User: Which surface of the target does this minibinder cover? The target is aminoglycoside 6-adenylyltransferase from Alphaproteobacteria, possibly just one domain of it.

Target: MEQAPRVSLRRATRADFDTIRRWLSRPDIQDWWGPVSATEAEVNMALSSEHGICRMIEVDGVPVGYAHAVDATLWGDSLPDDLEPGTWDLDLFVADEAHRGKGVGQVALAALREEVFATTLAVAVCVFPSVKNERAVRAYEKAGFRWQRVWDDPGVGLSWFMVSRRDDPR

Starting binder: GRRDYDEAEFEGLSPEELEAKKKEIKAELKDEFIKYKKDNGSDLSDEQLEELYDALFDELWDAGVRNITLEMLIYMVP

The two are predicted to dock like this:
Amino acid sequence: MEQAPRVSLRRATRADFDTIRRWLSRPDIQDWWGPVSATEAEVNMALSSEHGICRMIEVDGVPVGYAHAVDATLWGDSLPDDLEPGTWDLDLFVADEAHRGKGVGQVALAALREEVFATTLAVAVCVFPSVKNERAVRAYEKAGFRWQRVWDDPGVGLSWFMVSRRDDPR
Amino acid sequence: GRRDYDEAEFEGLSPEELEAKKKEIKAELKDEFIKYKKDNGSDLSDEQLEELYDALFDELWDAGVRNITLEMLIYMVP
Repeated sequence: MEQAPRVSLRRATRADFDTIRRWLSRPDIQDWWGPVSATEAEVNMALSSEHGICRMIEVDGVPVGYAHAVDATLWGDSLPDDLEPGTWDLDLFVADEAHRGKGVGQVALAALREEVFATTLAVAVCVFPSVKNERAVRAYEKAGFRWQRVWDDPGVGLSWFMVSRRDDPR
Repeated sequence: GRRDYDEAEFEGLSPEELEAKKKEIKAELKDEFIKYKKDNGSDLSDEQLEELYDALFDELWDAGVRNITLEMLIYMVP
């Protein structure tokens, strides 16, 4: 039985970088992910990582957003001190506002989480929505992430630390 | 009636006395913050709102702010 919309994740490569950077420069994306100077560097680090999972989010074959997952240790000391080893950091955005609120992000997040668990030794995945973004917190809770605490990200500020474990019920 | 404090009230306090005063001030604003967020459309649970409040208050306190007000906390999460 076919899904509608047809959301798929395609490998993101250096060829996609100009598209991703153009999206990151938009004010609404910066509100979601942070200043483009920082987020561009994070995307470059993820694309350069041997173990990073970087994907273009496509609807009916058209790129509409970006998602990536990395072993959280890629970020160095910018981690909560209670983060369990083997946790992967996930993040995504839907650039085309017409596709927001239609389940595209939710399908992409679920697909990325499943890929991380199917292809890596990750014991958990985590997300770090800003305390200013209650909609994102609620969306992640509906997707099965559980909040742990607020923590102060040195680069971003106060954020919810939220986790979805491999062995959580579905 | 929110209690107002000035810097002179904190001078000369031991670490233990300062911590006790912090706890007193922090308790005075918690219910008001939670009510404000609920009245203004927050979908966070009571437990989440308490966690958020504690973190916001501690952020200001650790930065050296002493006369912490509801308005300051609200501006941090508009």

Model: It covers a helix bearing the target's E134, R138 and E141, and neighbouring strands bearing W147, V150, L158 and W160. The binder's second helix lies across them, while the loop before it meets E134 and R138. Every structure and binding effect here is computed from modelled interfaces, and none is measured.

User: Are S to Y at binder position 42 and L to Y at 52 favourable for binding?

Model: They are predicted to be strongly unfavourable. Loop residue S42 hydrogen-bonds to the target's E134, and L52, in the second helix, rests against its V131 and W160. The candidate cannot be placed reliably, so crowding by either tyrosine is only a guess.

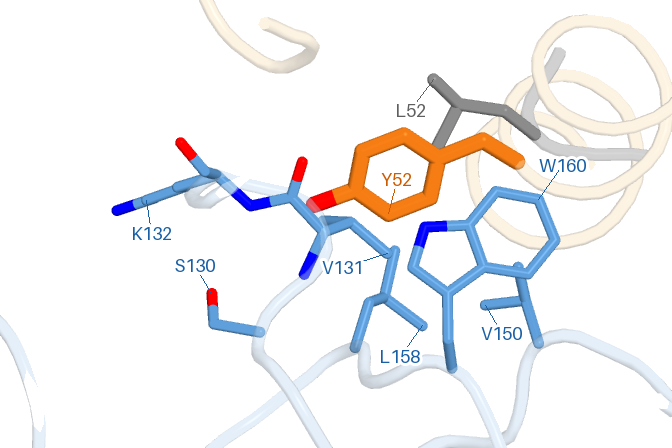
L to Y at 52, overlaid on the earlier pose near V131 and W160, with the old side chain gray, the new one orange and target residues blue. The close-ups each come from a single predicted structure, whose polar contacts are dashed; a bond that most other predictions lack is treated as absent in the text.

User: With E to D at position 51 and M to L at 76, does the binder gain or lose affinity?

Model: It loses predicted affinity. In the second helix, D51 keeps the glutamate's hydrogen bond to the target's V150 backbone and its contact with W147 and R149, but no longer reaches W160. Position 76 grazes the target's K132 either way. The shorter acid plausibly costs more than a new contact between binder A55 and target L158 repays.

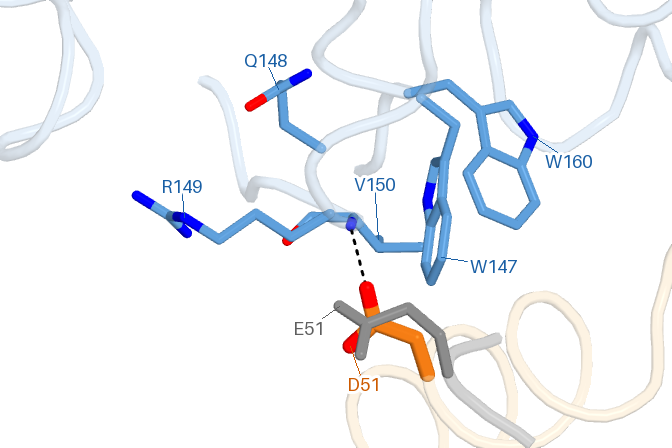
E to D at 51, beside W147, R149, V150 and W160.

User: Do D to S at position 43 and V to F at 77 weaken or strengthen the association?

Model: They weaken it in the prediction. S43 still touches the target's R138 and adds hydrogen bonds to E134, while F77, near the binder's end, extends from the target's V131 to K132. However, binder L52 loses W160. That loss, or removing a negative charge beside R138, may outweigh the additions.

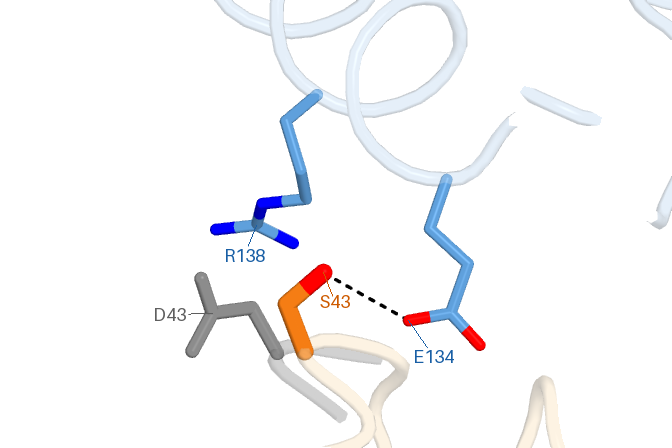
D to S at 43, with E134 and R138.

User: Assume S to N at position 42 and E to D at 51. Is binding predicted to drop?

Model: Yes, steeply, with no dependable pose. The mutations alter the binder's serine link to E134 and shorten its glutamate over the target's strands. Both candidates carrying D51 fall behind, but neither tests it alone.

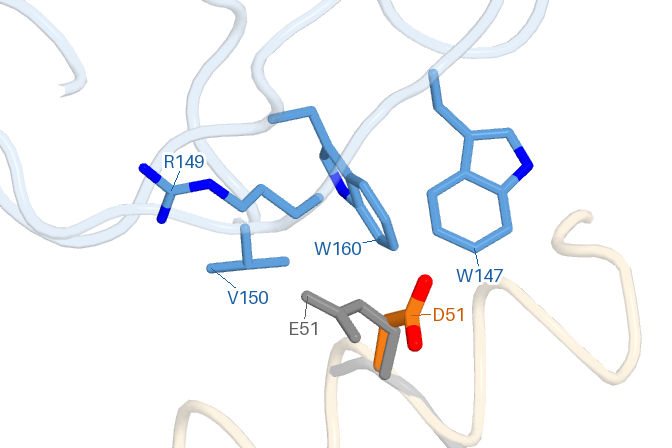
E to D at 51, overlaid on the earlier pose by W147, R149, V150 and W160.

User: How favourable are D to N at position 43 and L to D at 56?

Model: Very unfavourable, as modelled, and the binder's placement is uncertain. N43 removes the charge beside the target's R138. D56 puts a charge in the second helix where leucine brushes the target's hydrophobic L158. Either could hurt.

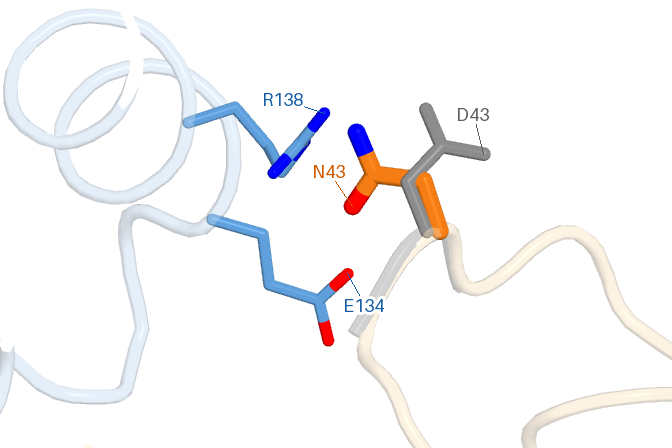
D to N at 43, overlaid on the earlier pose near E134 and R138.

User: Is affinity gained or lost with E to Q at both positions 59 and 71?

Model: Much is predicted to be lost. The binder's E59 sits near the target's like-charged D152, so neutralising it might seem helpful, and E71, in the third helix, has no steady partner on the target. Yet no trustworthy pose emerges, and the old contacts do not explain why.

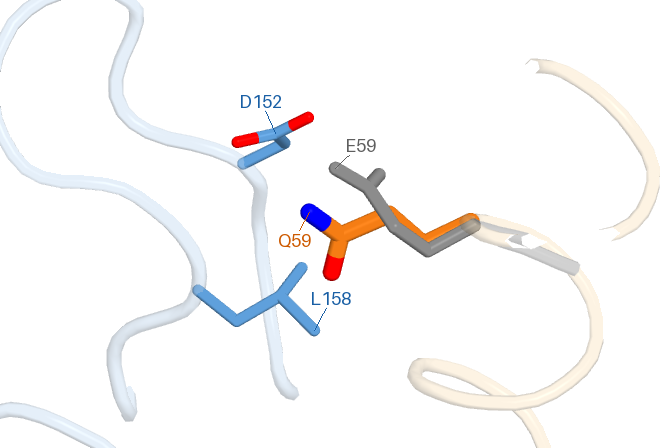
E to Q at 59, overlaid on the earlier pose near D152 and L158.

User: What do D to E at position 43 and M to R at 76 do to the association?

Model: They are predicted to strengthen it, and this candidate becomes the incumbent, carrying both forward. Where aspartate only touches the target's R138, the longer glutamate forms a salt bridge with it, and a backbone hydrogen bond to E134 appears. R76 merely skims K132, like methionine. The contacts suggest E43 matters more, though it is not isolated.

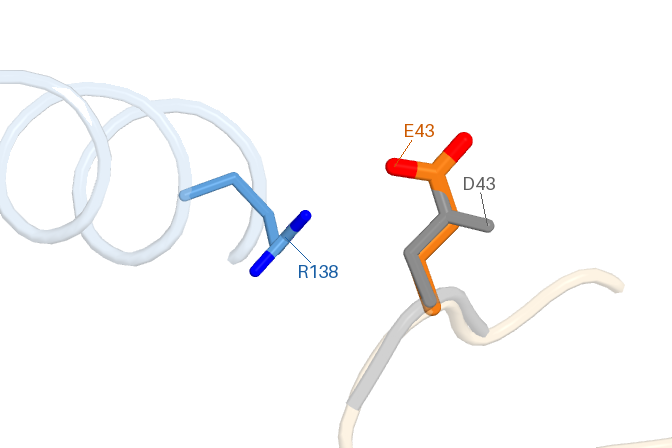
D to E at 43, next to R138.

User: Suppose I to R at position 25 and K to F at 37 are added. Does predicted binding fall?

Model: Yes, sharply. Both lie in the first helix, where position 25 has no lasting target contact before or after. Phenylalanine cannot replace K37's salt bridge to the target's E134. Binder V77 also leaves V131, while P78 meets K132. The lost bridge may contribute, or R25 may disturb the binder's fold.

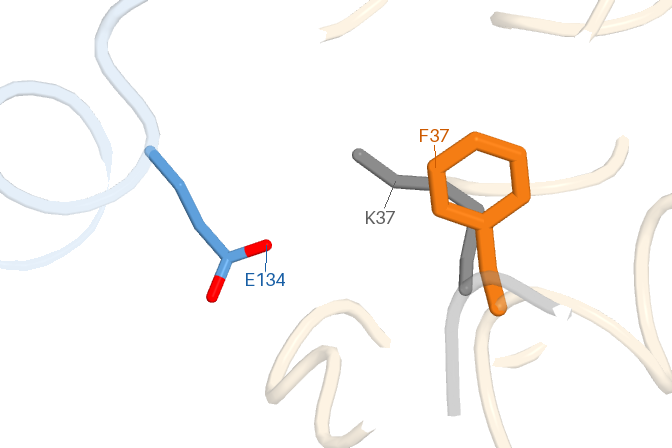
K to F at 37, with E134.

User: Are Y to R at position 5 and Q to E at 48 favourable or unfavourable?

Model: Heavily unfavourable by prediction, with no reliable docking. Binder position 5 is in a loop without steady target contact. Q48, in the second helix, hydrogen-bonds to the target's E141 and lies against W147 and W160. Glutamate lacks the amide donor and would probably repel E141.

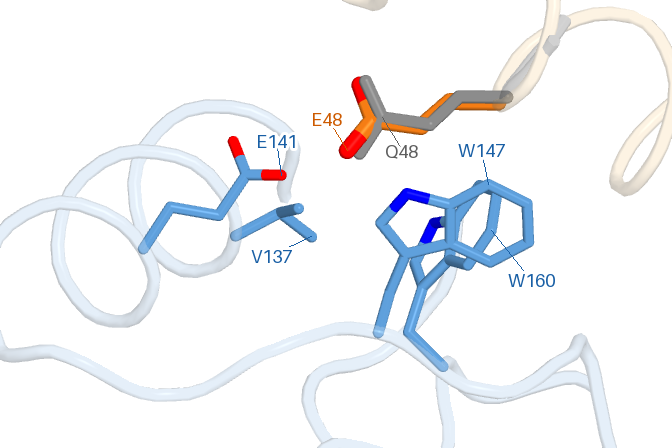
Q to E at 48, overlaid on the earlier pose among V137, E141, W147 and W160.

User: Does L to I at position 44 with R to Y at 76 gain or lose affinity?

Model: The computed affinity falls a long way. Loop residue I44 touches the target's E134 as leucine does, and Y76 remains at the fringe of K132. Binder E59 loses a contact it makes with L158 in the incumbent, but that hardly explains so large a decline.

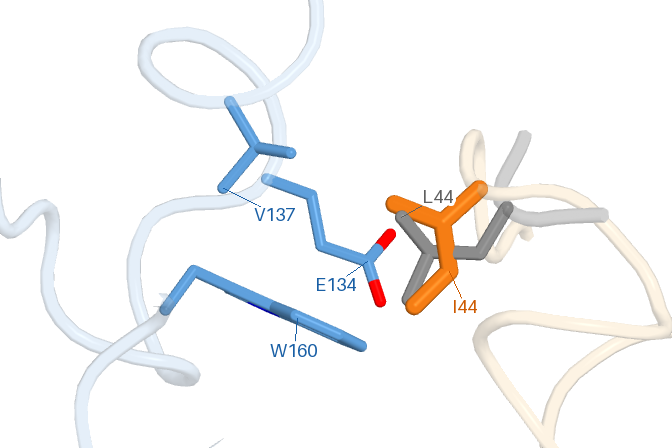
L to I at 44, near E134, V137 and W160.

User: Do E to R at position 43 and L to K at 44 tighten or loosen the association?

Model: They loosen it greatly in the model. The binder adopts a different pose in which neither residue holds the target, giving up the R138 salt bridge and both positions' contacts with E134. Positive charges facing R138 plausibly drive the loop away.

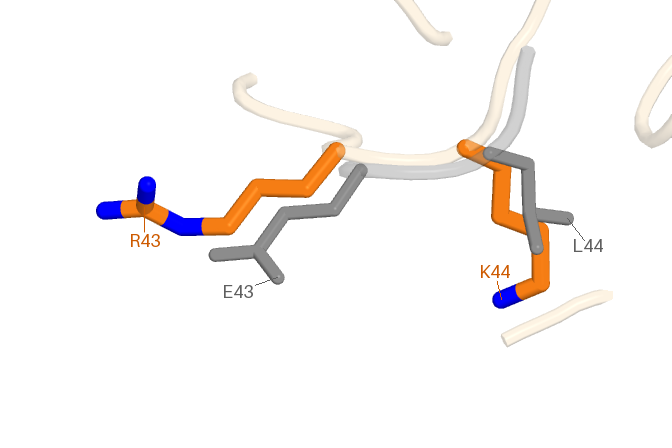
E to R at 43 and L to K at 44, with the old binder overlaid on the new pose.

User: Assume Q to E at position 48 and A to E at 55. Should we expect binding to drop?

Model: Yes, a large drop is expected, and the pose is unresolved. E48 again puts an acid by the target's E141. Binder A55 nestles against the target's V150, a hydrophobic spot likely to suit a long, charged side chain poorly.

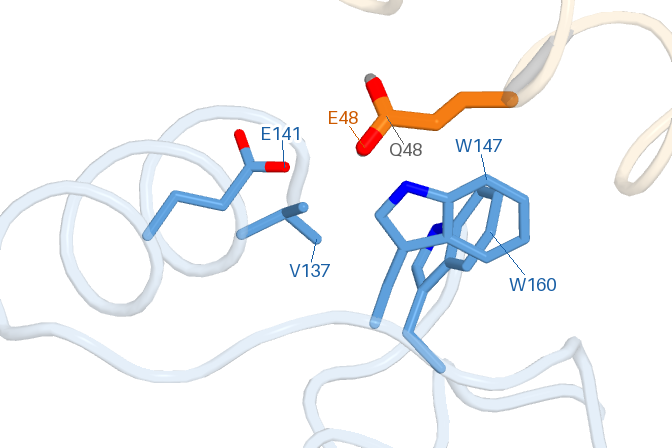
Q to E at 48, overlaid on the earlier pose by E141, W147 and W160.

User: Would Y to H at position 53 and Y to E at 75 be favourable?

Model: Yes, they are predicted to be favourable, and both join the new incumbent. These positions, in the second and third helices, make no steady target contact before or after. The binder's K37 even loses its bridge to E134, so that bridge appears dispensable. The contacts do not explain the gain; an effect on the binder's own structure is possible.

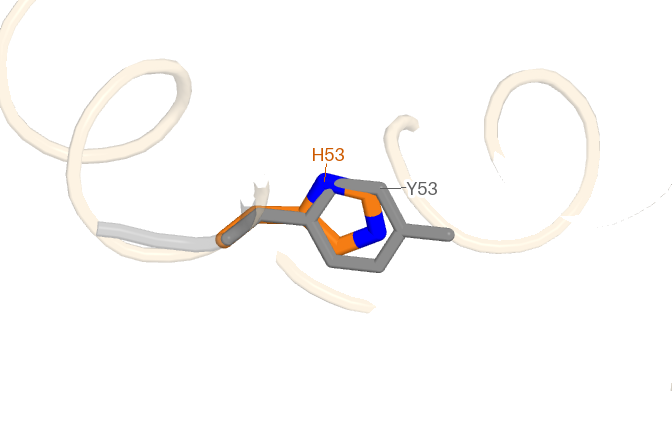
Y to H at 53, with no target residue close enough to draw.

User: Does affinity rise or fall with E to I at position 51 and L to V at 52?

Model: It is predicted to fall substantially. I51 keeps the target's W147, V150 and W160, but loses R149 and the backbone hydrogen bond. V52 retains V131 and W160. Elsewhere, binder A55 trades V150 for L158, E59 leaves L158, and V77 leaves V131. Shorter, branched side chains seem to seat this helix less well.

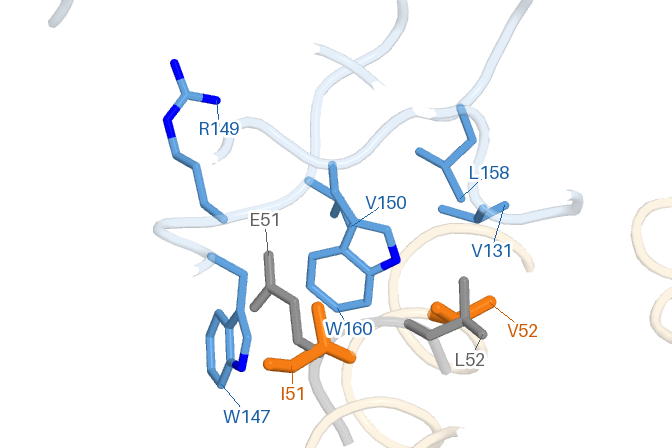
E to I at 51 and L to V at 52, against V131, W147, R149, V150 and W160.

User: Do L to S at position 56 and E to F at 59 weaken or strengthen the association?

Model: They are expected to weaken it severely, and no convincing pose is found. Both original residues lean on the target's L158 in the incumbent. Serine offers little hydrophobic surface, and phenylalanine may fit badly even though it removes the like charge near D152.

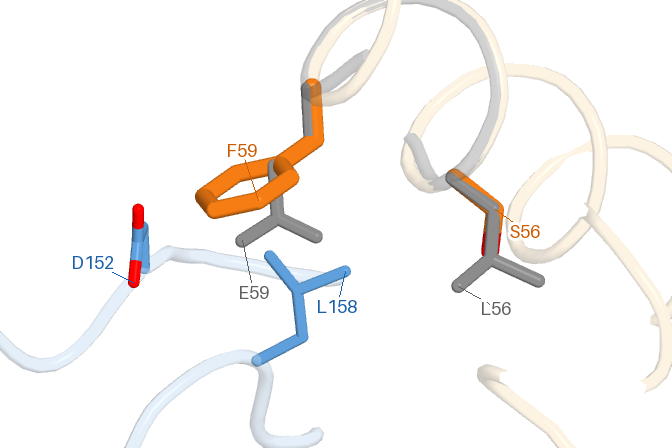
L to S at 56 and E to F at 59, overlaid on the earlier pose near D152 and L158.

User: Suppose E to Q at position 43 and Q to F at 48. Is a drop predicted?

Model: Yes, and the pose shifts. Q43 loses the R138 salt bridge and only brushes E134. F48 gives up the target's E141 and W147, keeps W160, and spreads over V131, E134, V137 and R138. Binder S45 takes over hydrogen bonding to E134 from S42, and E51 leaves W147 to pair with R138. The replacements apparently fall short of the original arrangement.

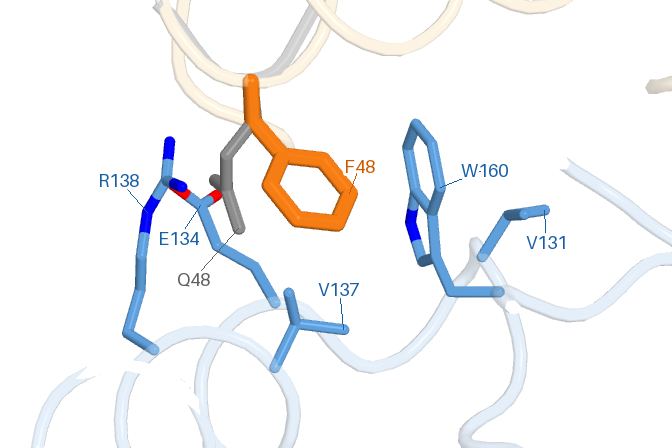
Q to F at 48 among V131, E134, V137, R138 and W160, with the old binder overlaid on the new pose.

User: Is Q to E at position 48 with A to L at 55 favourable?

Model: No, the prediction is markedly unfavourable. E48 keeps the target's W147 and W160, but like charges replace the hydrogen bond to E141. L55 still touches V150. Although binder L44 gains V137, E43 loses its salt bridge, and L56 and E59 lose L158. Repulsion fits every candidate carrying E48, though added bulk at 55 may contribute.

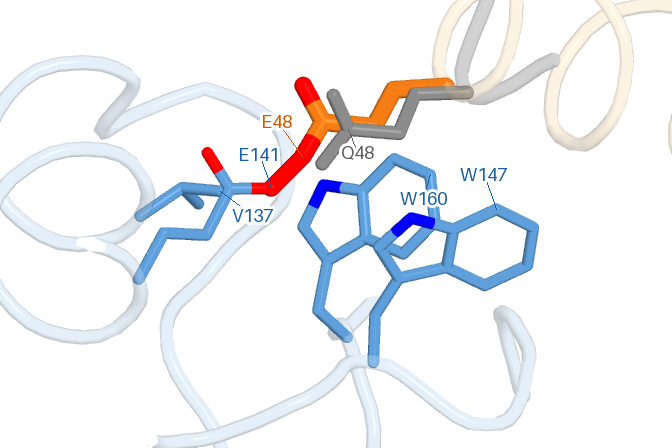
Q to E at 48, beside E141, W147 and W160.

User: Do Q to V at position 48 and A to Y at 55 gain or lose affinity?

Model: They bring a large predicted loss, with the placement in doubt. Valine cannot hydrogen-bond to the target's E141 through its side chain, and tyrosine may be too big for alanine's place against V150.

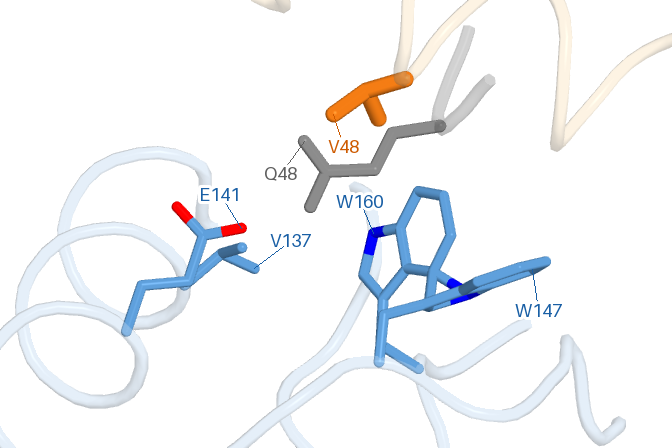
Q to V at 48, near V137, E141, W147 and W160.

User: Which design comes out best overall?

Model: The incumbent carrying E43, H53, E75 and R76. It is predicted to bind far better than the start, with a confidently modelled interface.

Final binder: GRRDYDEAEFEGLSPEELEAKKKEIKAELKDEFIKYKKDNGSELSDEQLEELHDALFDELWDAGVRNITLEMLIERVP

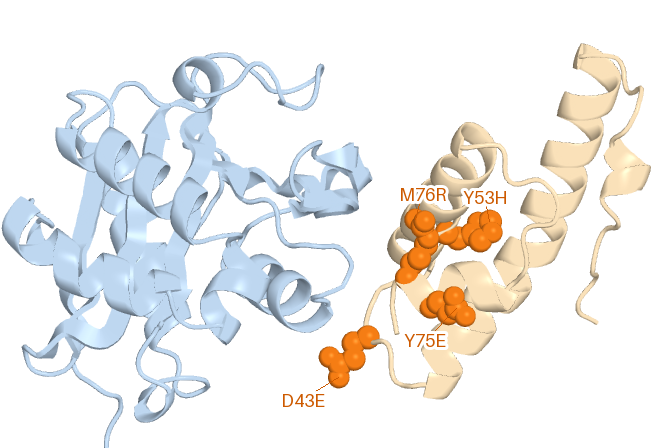
The final complex, with the target pale blue, the binder pale orange and the changed side chains as orange spheres.

User: What does this target want from a binder?

Model: Mutations always come in pairs here, so single-position preferences are inferences. In the binder's loop, the predictions favour glutamate at 43 to pair with the target's R138, with serine at 42 and leucine at 44 against E134.

Along the second helix, they favour glutamine at 48 for the target's E141, W147 and W160, and a full-length glutamate at 51 to reach both W160 and the V150 backbone. Hydrophobic contact comes from leucine at 52 against V131 and W160, a small alanine at 55 against V150, and leucine at 56 against L158. Binder E47 and V77 cover W147 and V131, and E59 is worth keeping despite the nearby D152.

They disfavour positive charge at 43 and 44, an acid at 48, shorter side chains at 51, bulk at 55 and polar residues at 56.